Antibody Fv variants against a Burkholderiaceae immunity protein

The starting design is a 238-residue antibody Fv set against immunity protein 50 of a polymorphic toxin system from Burkholderiaceae. Every structure here is modelled, and every verdict on binding is a prediction rather than a measurement.

Target: MLAKWNKFHDWYLDRLTLGPNEEPRELILGLYRGNERVDVTFEGVTCFNLEHLGLLNIVYGIKIIEEVDKNYEVVIASLNKGERLSMRKGATVAFMYSSLGAELAIEFDSLRIESV

Starting design: VH: EVQLLESGGGLVQPGGSLRLSCAASGFTFSNYDMSWVRQAPGKGLEWVSSIDESGGSIYYADSVKGRFTISRDNSKNTLYLQMNSLRAEDTAVYYCARGGSYESRSYLGLQVWGQGTTVTVSS VL: QAVLTQPASLSASPGASASLTCTLRSGLVVEYIPIYWYQQKPGSPPQYLLRYGSETKKQQGSGVPSRFSGSKDASANAGILLISGLQSEDEADYYCMILRSSKWVFGGGTKLTVL

The two are predicted to dock like this:
């Protein structure tokens, strides 16, 4: 599953889809590498903060962030800049590290990957 | 200490209505998401409904949507489940379960459970 | 396709180990989804055993013996509950659970028999 994608290291981000505008919400990342394309869907999104979105965006990795991680406080600080529209909190926090462009802190319930 | 106590179960005919209550004690009720989970005789666990701390976000299993209404009264530390248009397949033990808090996020899951109350829908 | 698939039954001897699997539906990615485990004995409510996200993000329920542990098999897209040193009291139904789009989802459960 995710292991075969190498946490999306060196994949390009060229699509972002947010919606629906009601709970539960999703965020979809359109990623590609060569001729291979996938949609990474974060399900049940409760908060996110997207920074540094550019014309070219290259993923370094997508990692689950936990209290024991050395970058935990930095990622949570980034996440806390995001809007919250309810008191519900998602089950998981992830961070998309960039090689170039977009970085994402996101709180969500589950993740699915679909080949496109 | 931390306790959840369900009540209001009983025998009801198909098409009838029943209101379940879950009395909470030993924690700050208004800080927690709450859920109902049911179990039909000899069957597995089925999540029924969840409600957030404020009552602003509510979710239902497809099998009960439109017939059941979850609610809470934070001033009384009580969770409710109004069950209307009951069917035989709603026969189950209904459990009240405590979810996560704002501070702990949803990753805590359902860690505190009541003893359950039995609903029987039969002619 | 069920969201979570568990084998209906499993048998193991006292003192041995049992490995209970919880397979996620194709497309879901077990590496990013915390798996919650519950034990239920006849006539009793479910009891929380543990949550497993990863070795650095896991949590044992209060009073749950350390012989209960979680893991994941990424190649099988499955969560695993390992029970070592099986005791007769471990004979029970075991459920996995995940959260999807604000809805809790249980597996069908595994009846563990200790013979």

Binder residues carry H: for the heavy chain or L: for the light, and residues without a prefix belong to the target. Numbering runs sequentially along each chain, not by an antibody scheme.

In CDR-L1, L:G27 and L:V29 pair backbone to backbone with the target strand at I113 and L111, while L:Y32 lies against L2, I64 and L111. CDR-L2 hydrogen-bonds to E66 through L:S54 and L:T56. CDR-L3 meets D109 and S110, and its L:R100 forms a salt bridge with E43. On the heavy side, CDR-H2 hydrogen-bonds to E23 and CDR-H3 runs along K89 and A91. Each step is built on, and compared with, the best design so far, called the reference.

1. L:L99R in the binder: likely a far poorer binder than the reference. In CDR-L3, the leucine rests against D109 and hydrogen-bonds to S110 through its backbone. Arginine might look a good partner for an aspartate, but the variant cannot be placed reliably on the target. The longer, charged side chain may not fit the space. Leucine stays.

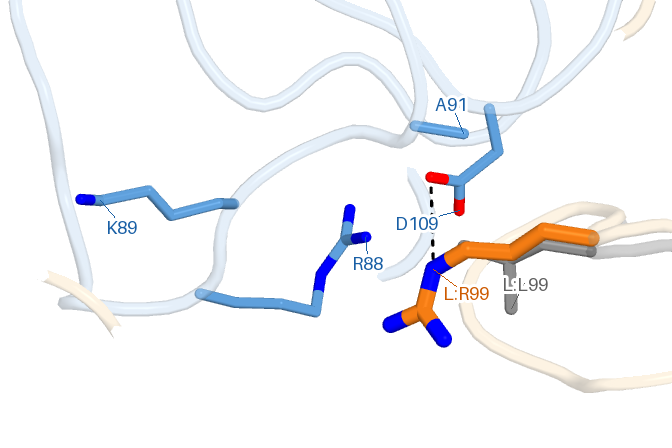
L:L99R, with the old side chain in gray, the new in orange, and target R88, K89, A91 and D109 in blue. Each close-up shows one of several predicted models, with close polar atoms joined by dashes; the discussion ignores those that don't recur across predictions.

2. In silico, the H:S101G/L:K57N/L:L99R variant's affinity declines relative to the reference. H:S101 in CDR-H3 has no lasting target contact, and L:K57 in CDR-L2 leans on E66. The variant's binding mode is uncertain. L:L99R is the likely cause, given step 1, and nothing shows why the decline is smaller here. The set is dropped.

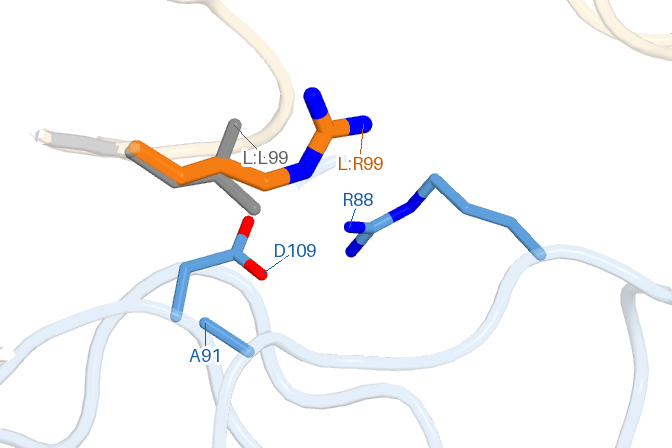
L:L99R beside target R88, A91 and D109.

3. Were the binder to take on L:Y32F, the predicted result would be an improvement in binding. Removing the hydroxyl costs a hydrogen bond to the I62 backbone. The ring keeps L2, I64 and L111, however, and now also meets I62, K63, A94 and F108, while its backbone bonds to T92. This largely nonpolar pocket seems to suit a ring without a polar tip. The variant becomes the reference.

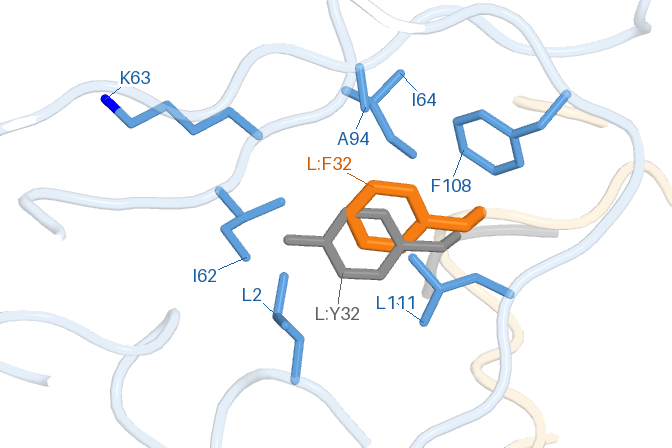
L:Y32F among target L2, I62, K63, I64, A94, F108 and L111.

4. The complex between the target and the L:R100Y variant is predicted to be far weaker than with the reference. The arginine pairs with E43 but also sits near the positive R112. Tyrosine removes both the attraction and the repulsion, and no dependable complex emerges, suggesting that the attraction matters more. The reference stands.

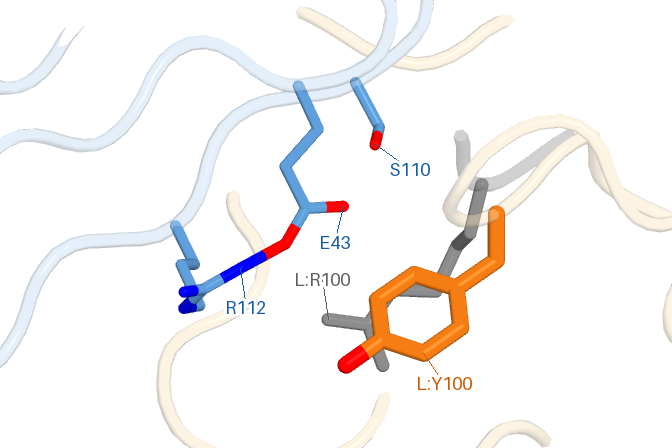
L:R100Y with target E43, S110 and R112.

5. Per the model, L:R100P probably impairs recognition of the target severely. Proline cannot form the E43 salt bridge, and its ring may also distort CDR-L3. The variant's placement is too uncertain to separate these effects, and the mutation is discarded.

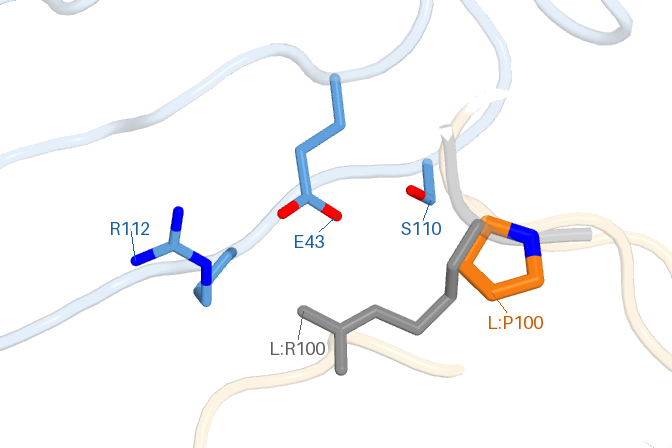
L:R100P near target E43, S110 and R112.

6. L:R100H in the binder: likely a much poorer binder than the reference. Again there is no trustworthy pose. Histidine is shorter than arginine and mostly uncharged at neutral pH, making it a poor substitute opposite E43. Tyrosine, proline and histidine all lack a long, positive side chain, which plausibly explains their shared outcome. L:R100 remains.

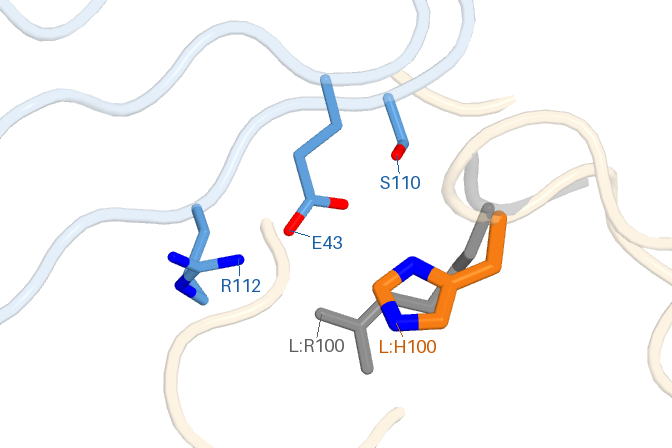
L:R100H alongside target E43, S110 and R112.

7. In silico, the H:Y59T/H:E103Q/L:S102G variant's affinity is on par with the reference. CDR-H2 loses the hydrogen bond from H:Y59 to E23, and CDR-H3 loses a faint touch between H:E103 and K89. Glycine at L:102 keeps the backbone bond to D109, which needs no side chain, and L:S101 gains a backbone bond there too. The changes may offset each other or simply be minor. None is carried forward.

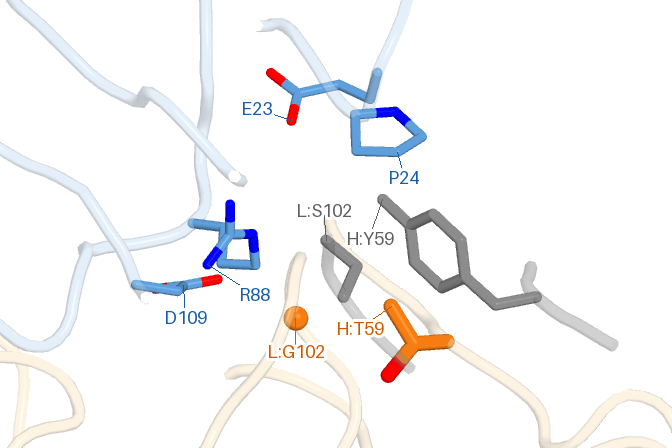
L:S102G and H:Y59T with target E23, P24, R88 and D109.

8. Were the binder to take on H:R105Q/H:S106Y/L:K57N, the expected result would be a large improvement in binding. At H:106 in CDR-H3, serine's hydrogen bond to the K89 backbone gives way to a ring lying along A91, T92 and V93. H:Q105 grazes Y72 and K89, where the arginine has no stable contact, and L:N57 leaves E66 to brush I64, I65 and T92. Elsewhere, H:Y107 trades its A91 contact for a backbone bond with G90, H:S57 bonds to E23, and L:P34 meets T92 as L:F32 loses its bond there. The new ring's broad cover of the strand is an appealing explanation, but no variant isolates it. All three mutations enter the reference.

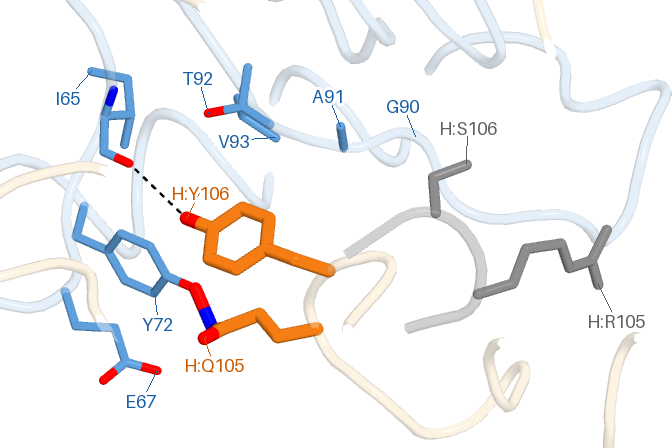
H:S106Y and H:R105Q near target Y72, G90, A91, T92 and V93, with the old binder laid onto the new pose.

9. The H:Y106R/L:E31G/L:S101D variant is predicted to hold the target far less tightly than the reference does. It removes the ring over A91 to V93 and the CDR-L1 glutamate that bonds to the backbone of M1 and L2. It also puts a charge where L:S101 touches P24. No reliable complex is found, and any of the three could be responsible. The reference is unchanged.

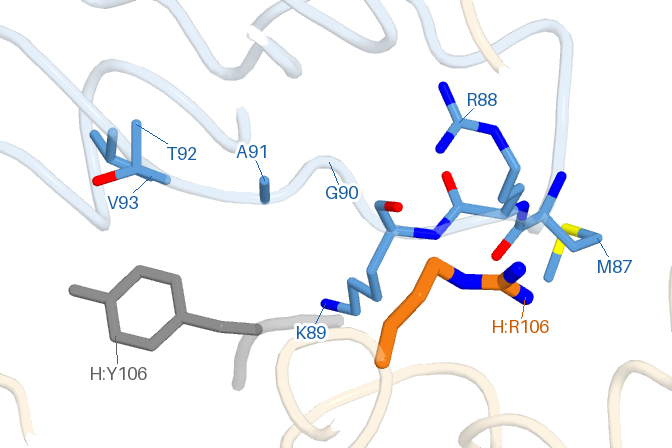
H:Y106R by target M87 through V93, with the variant laid onto the earlier design's pose.

10. Per the model, H:D33Q probably leaves recognition of the target intact. This CDR-H1 aspartate only skims R88, and glutamine likewise skims R88 and K89. The backbone bond from L:L99 to S110 disappears at no evident cost. The position appears too peripheral for its charge to matter much, and H:D33 is retained.

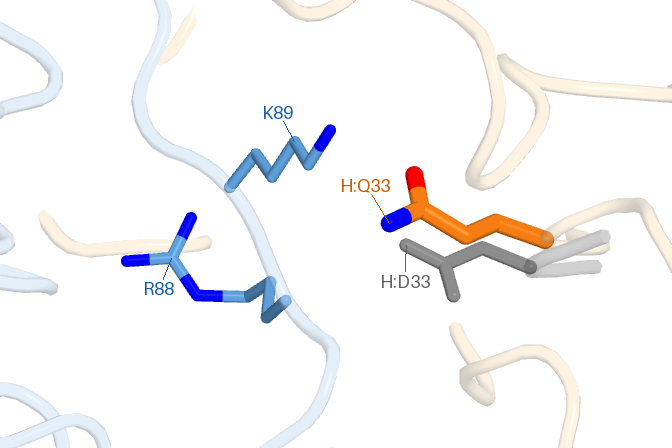
H:D33Q next to target R88 and K89.

11. H:Y107L in the binder: likely on par with the reference. The CDR-H3 tyrosine lies against R88 and K89 and shares a backbone hydrogen bond with G90. Leucine settles on A91 instead, a nonpolar contact that may make up for those it gives up. The reference keeps tyrosine.

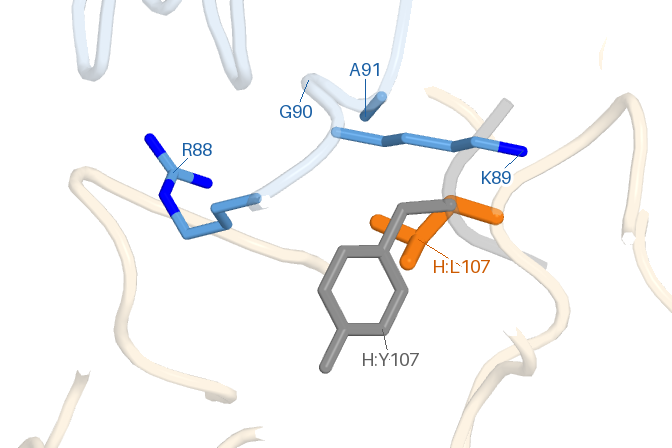
H:Y107L with target R88, K89, G90 and A91.

12. In silico, the H:Q105R/L:G53L variant's affinity improves over the reference. Arginine returns to H:105 and now rests on the helix residue I76, replacing glutamine's glancing contacts. In CDR-L2, leucine reaches I64 from a position where glycine has no steady contact. H:E53 also gains M87, while H:S57 loses its bond to E23. Both mutations cover nonpolar target surface, so either or both may contribute. The pair is carried forward.

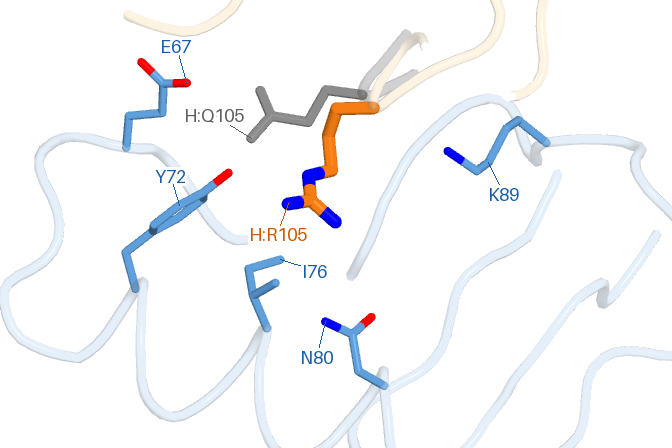
H:Q105R among target E67, Y72, I76, N80 and K89.

13. Were the binder to take on L:G27S/L:S54F/L:N57D, the modelled result would be weaker binding. L:S27 preserves the backbone pairing with I113. L:F54 exchanges serine's hydrogen bond to E66 for packing against I64 and E66, and L:D57 loses a slight contact with I65. H:R105 also comes off I76, and L:R100 no longer packs against E43. Removing a donor and adding negative charge in the loop facing E66 may be unfavorable, though the effects cannot be separated. The set is not kept.

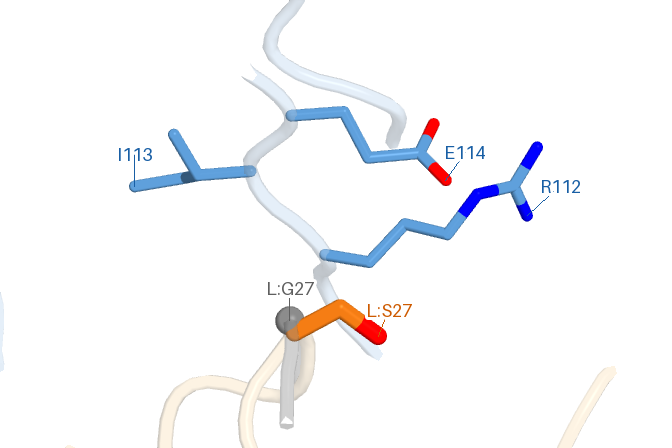
L:G27S beside target R112, I113 and E114.

14. The complex between the target and the L:E31K/L:P34L variant is computed to be much weaker than with the reference. L:E31 lies against M1 and L2 and bonds to the L2 backbone, while L:P34 sits on A91 and T92. The variant has no well-defined pose. Lysine reverses the charge by the target's amino terminus, and leucine may crowd the strand or loosen CDR-L1. Neither is tested alone, and neither is adopted.

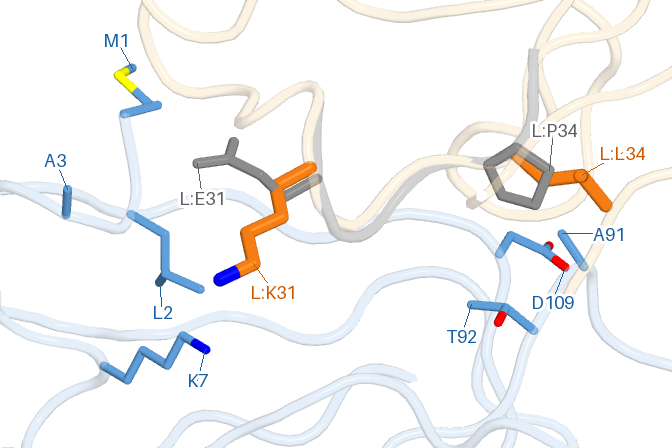
L:E31K and L:P34L near target M1, L2, A91 and T92, with the variant laid onto the earlier design's pose.

15. Per the model, H:Y107N probably enhances recognition of the target. Asparagine keeps the backbone pairing with G90, and it also lies against K89 and hydrogen-bonds to that residue's backbone. H:Y59 gains packing against E23, while L:S102 loses a hydrogen bond to R88. A compact amide seems well matched to the exposed backbone of this target loop. The variant becomes the reference.

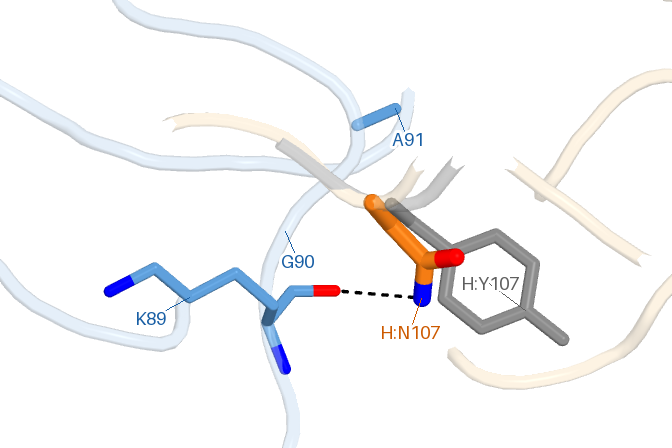
H:Y107N with target K89, G90 and A91.

16. H:N107W in the binder: likely a far poorer binder than the reference. The G90 backbone bond survives, but tryptophan gives up the K89 contacts and leans on R88. Although L:S102 regains its bond to R88, packing is lost between H:Y59 and E23, L:P34 and T92, and L:R100 and E43. Since tyrosine and leucine are tolerated here, the still bulkier indole may be shifting the wider interface. Asparagine stays.

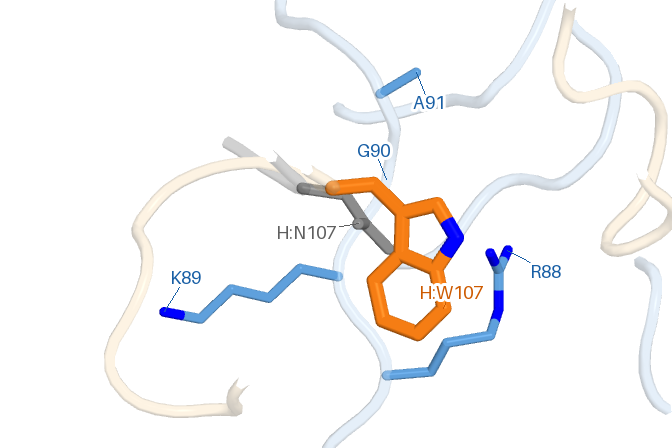
H:N107W by target R88, K89, G90 and A91.

17. In silico, the H:N31S/H:E53H variant's affinity matches that of the reference. Neither residue at H:31 in CDR-H1 engages the target consistently. In CDR-H2, histidine rests on M87 as glutamate does, suggesting that this contact needs no negative charge. H:Y102 loses its own contact with M87 without apparent penalty. The reference stands.

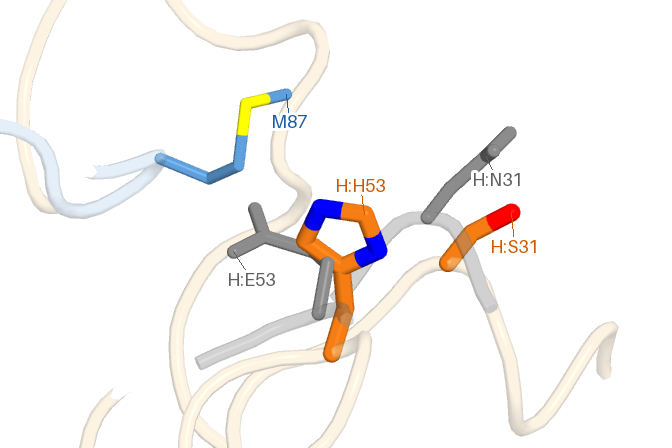
H:E53H and H:N31S with target M87.

The best design overall comes from step 15 and is predicted to bind far better than the start. It differs by H:S106Y/H:Y107N/L:Y32F/L:G53L/L:K57N, with H:105 back at its original arginine. Its interface is modelled with confidence, and in it H:R105 also forms a salt bridge with target E107, despite lying near the positive R84 and K89.

Final design: VH: EVQLLESGGGLVQPGGSLRLSCAASGFTFSNYDMSWVRQAPGKGLEWVSSIDESGGSIYYADSVKGRFTISRDNSKNTLYLQMNSLRAEDTAVYYCARGGSYESRYNLGLQVWGQGTTVTVSS VL: QAVLTQPASLSASPGASASLTCTLRSGLVVEFIPIYWYQQKPGSPPQYLLRYLSETNKQQGSGVPSRFSGSKDASANAGILLISGLQSEDEADYYCMILRSSKWVFGGGTKLTVL

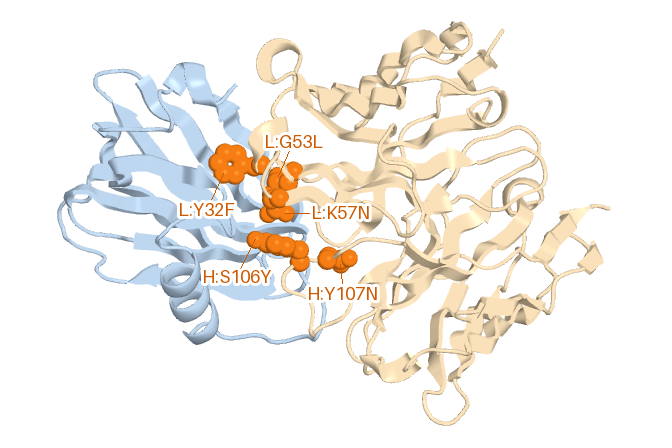
The whole final complex, with the target in pale blue, the binder in pale orange, and the side chains that differ from the start as orange spheres.

Against this target, the predictions favor a binder that covers nonpolar patches and pairs with exposed backbone, as at L111, I113 and G90. Single mutations give the firmest guidance: phenylalanine at L:32 for the pocket around I62, F108 and L111, leucine at L:99 beside D109, arginine at L:100 opposite E43, and a small amide at H:107 along K89. Tyrosine at H:106, arginine at H:105, leucine at L:53 and asparagine at L:57 are supported only in combinations, as is keeping L:E31, L:P34 and the donor L:S54. H:31, H:33, H:53, H:59, H:103 and L:102 tolerate the changes tried. The predictions argue against arginine at L:99, tryptophan at H:107, and giving up the salt bridge at L:100.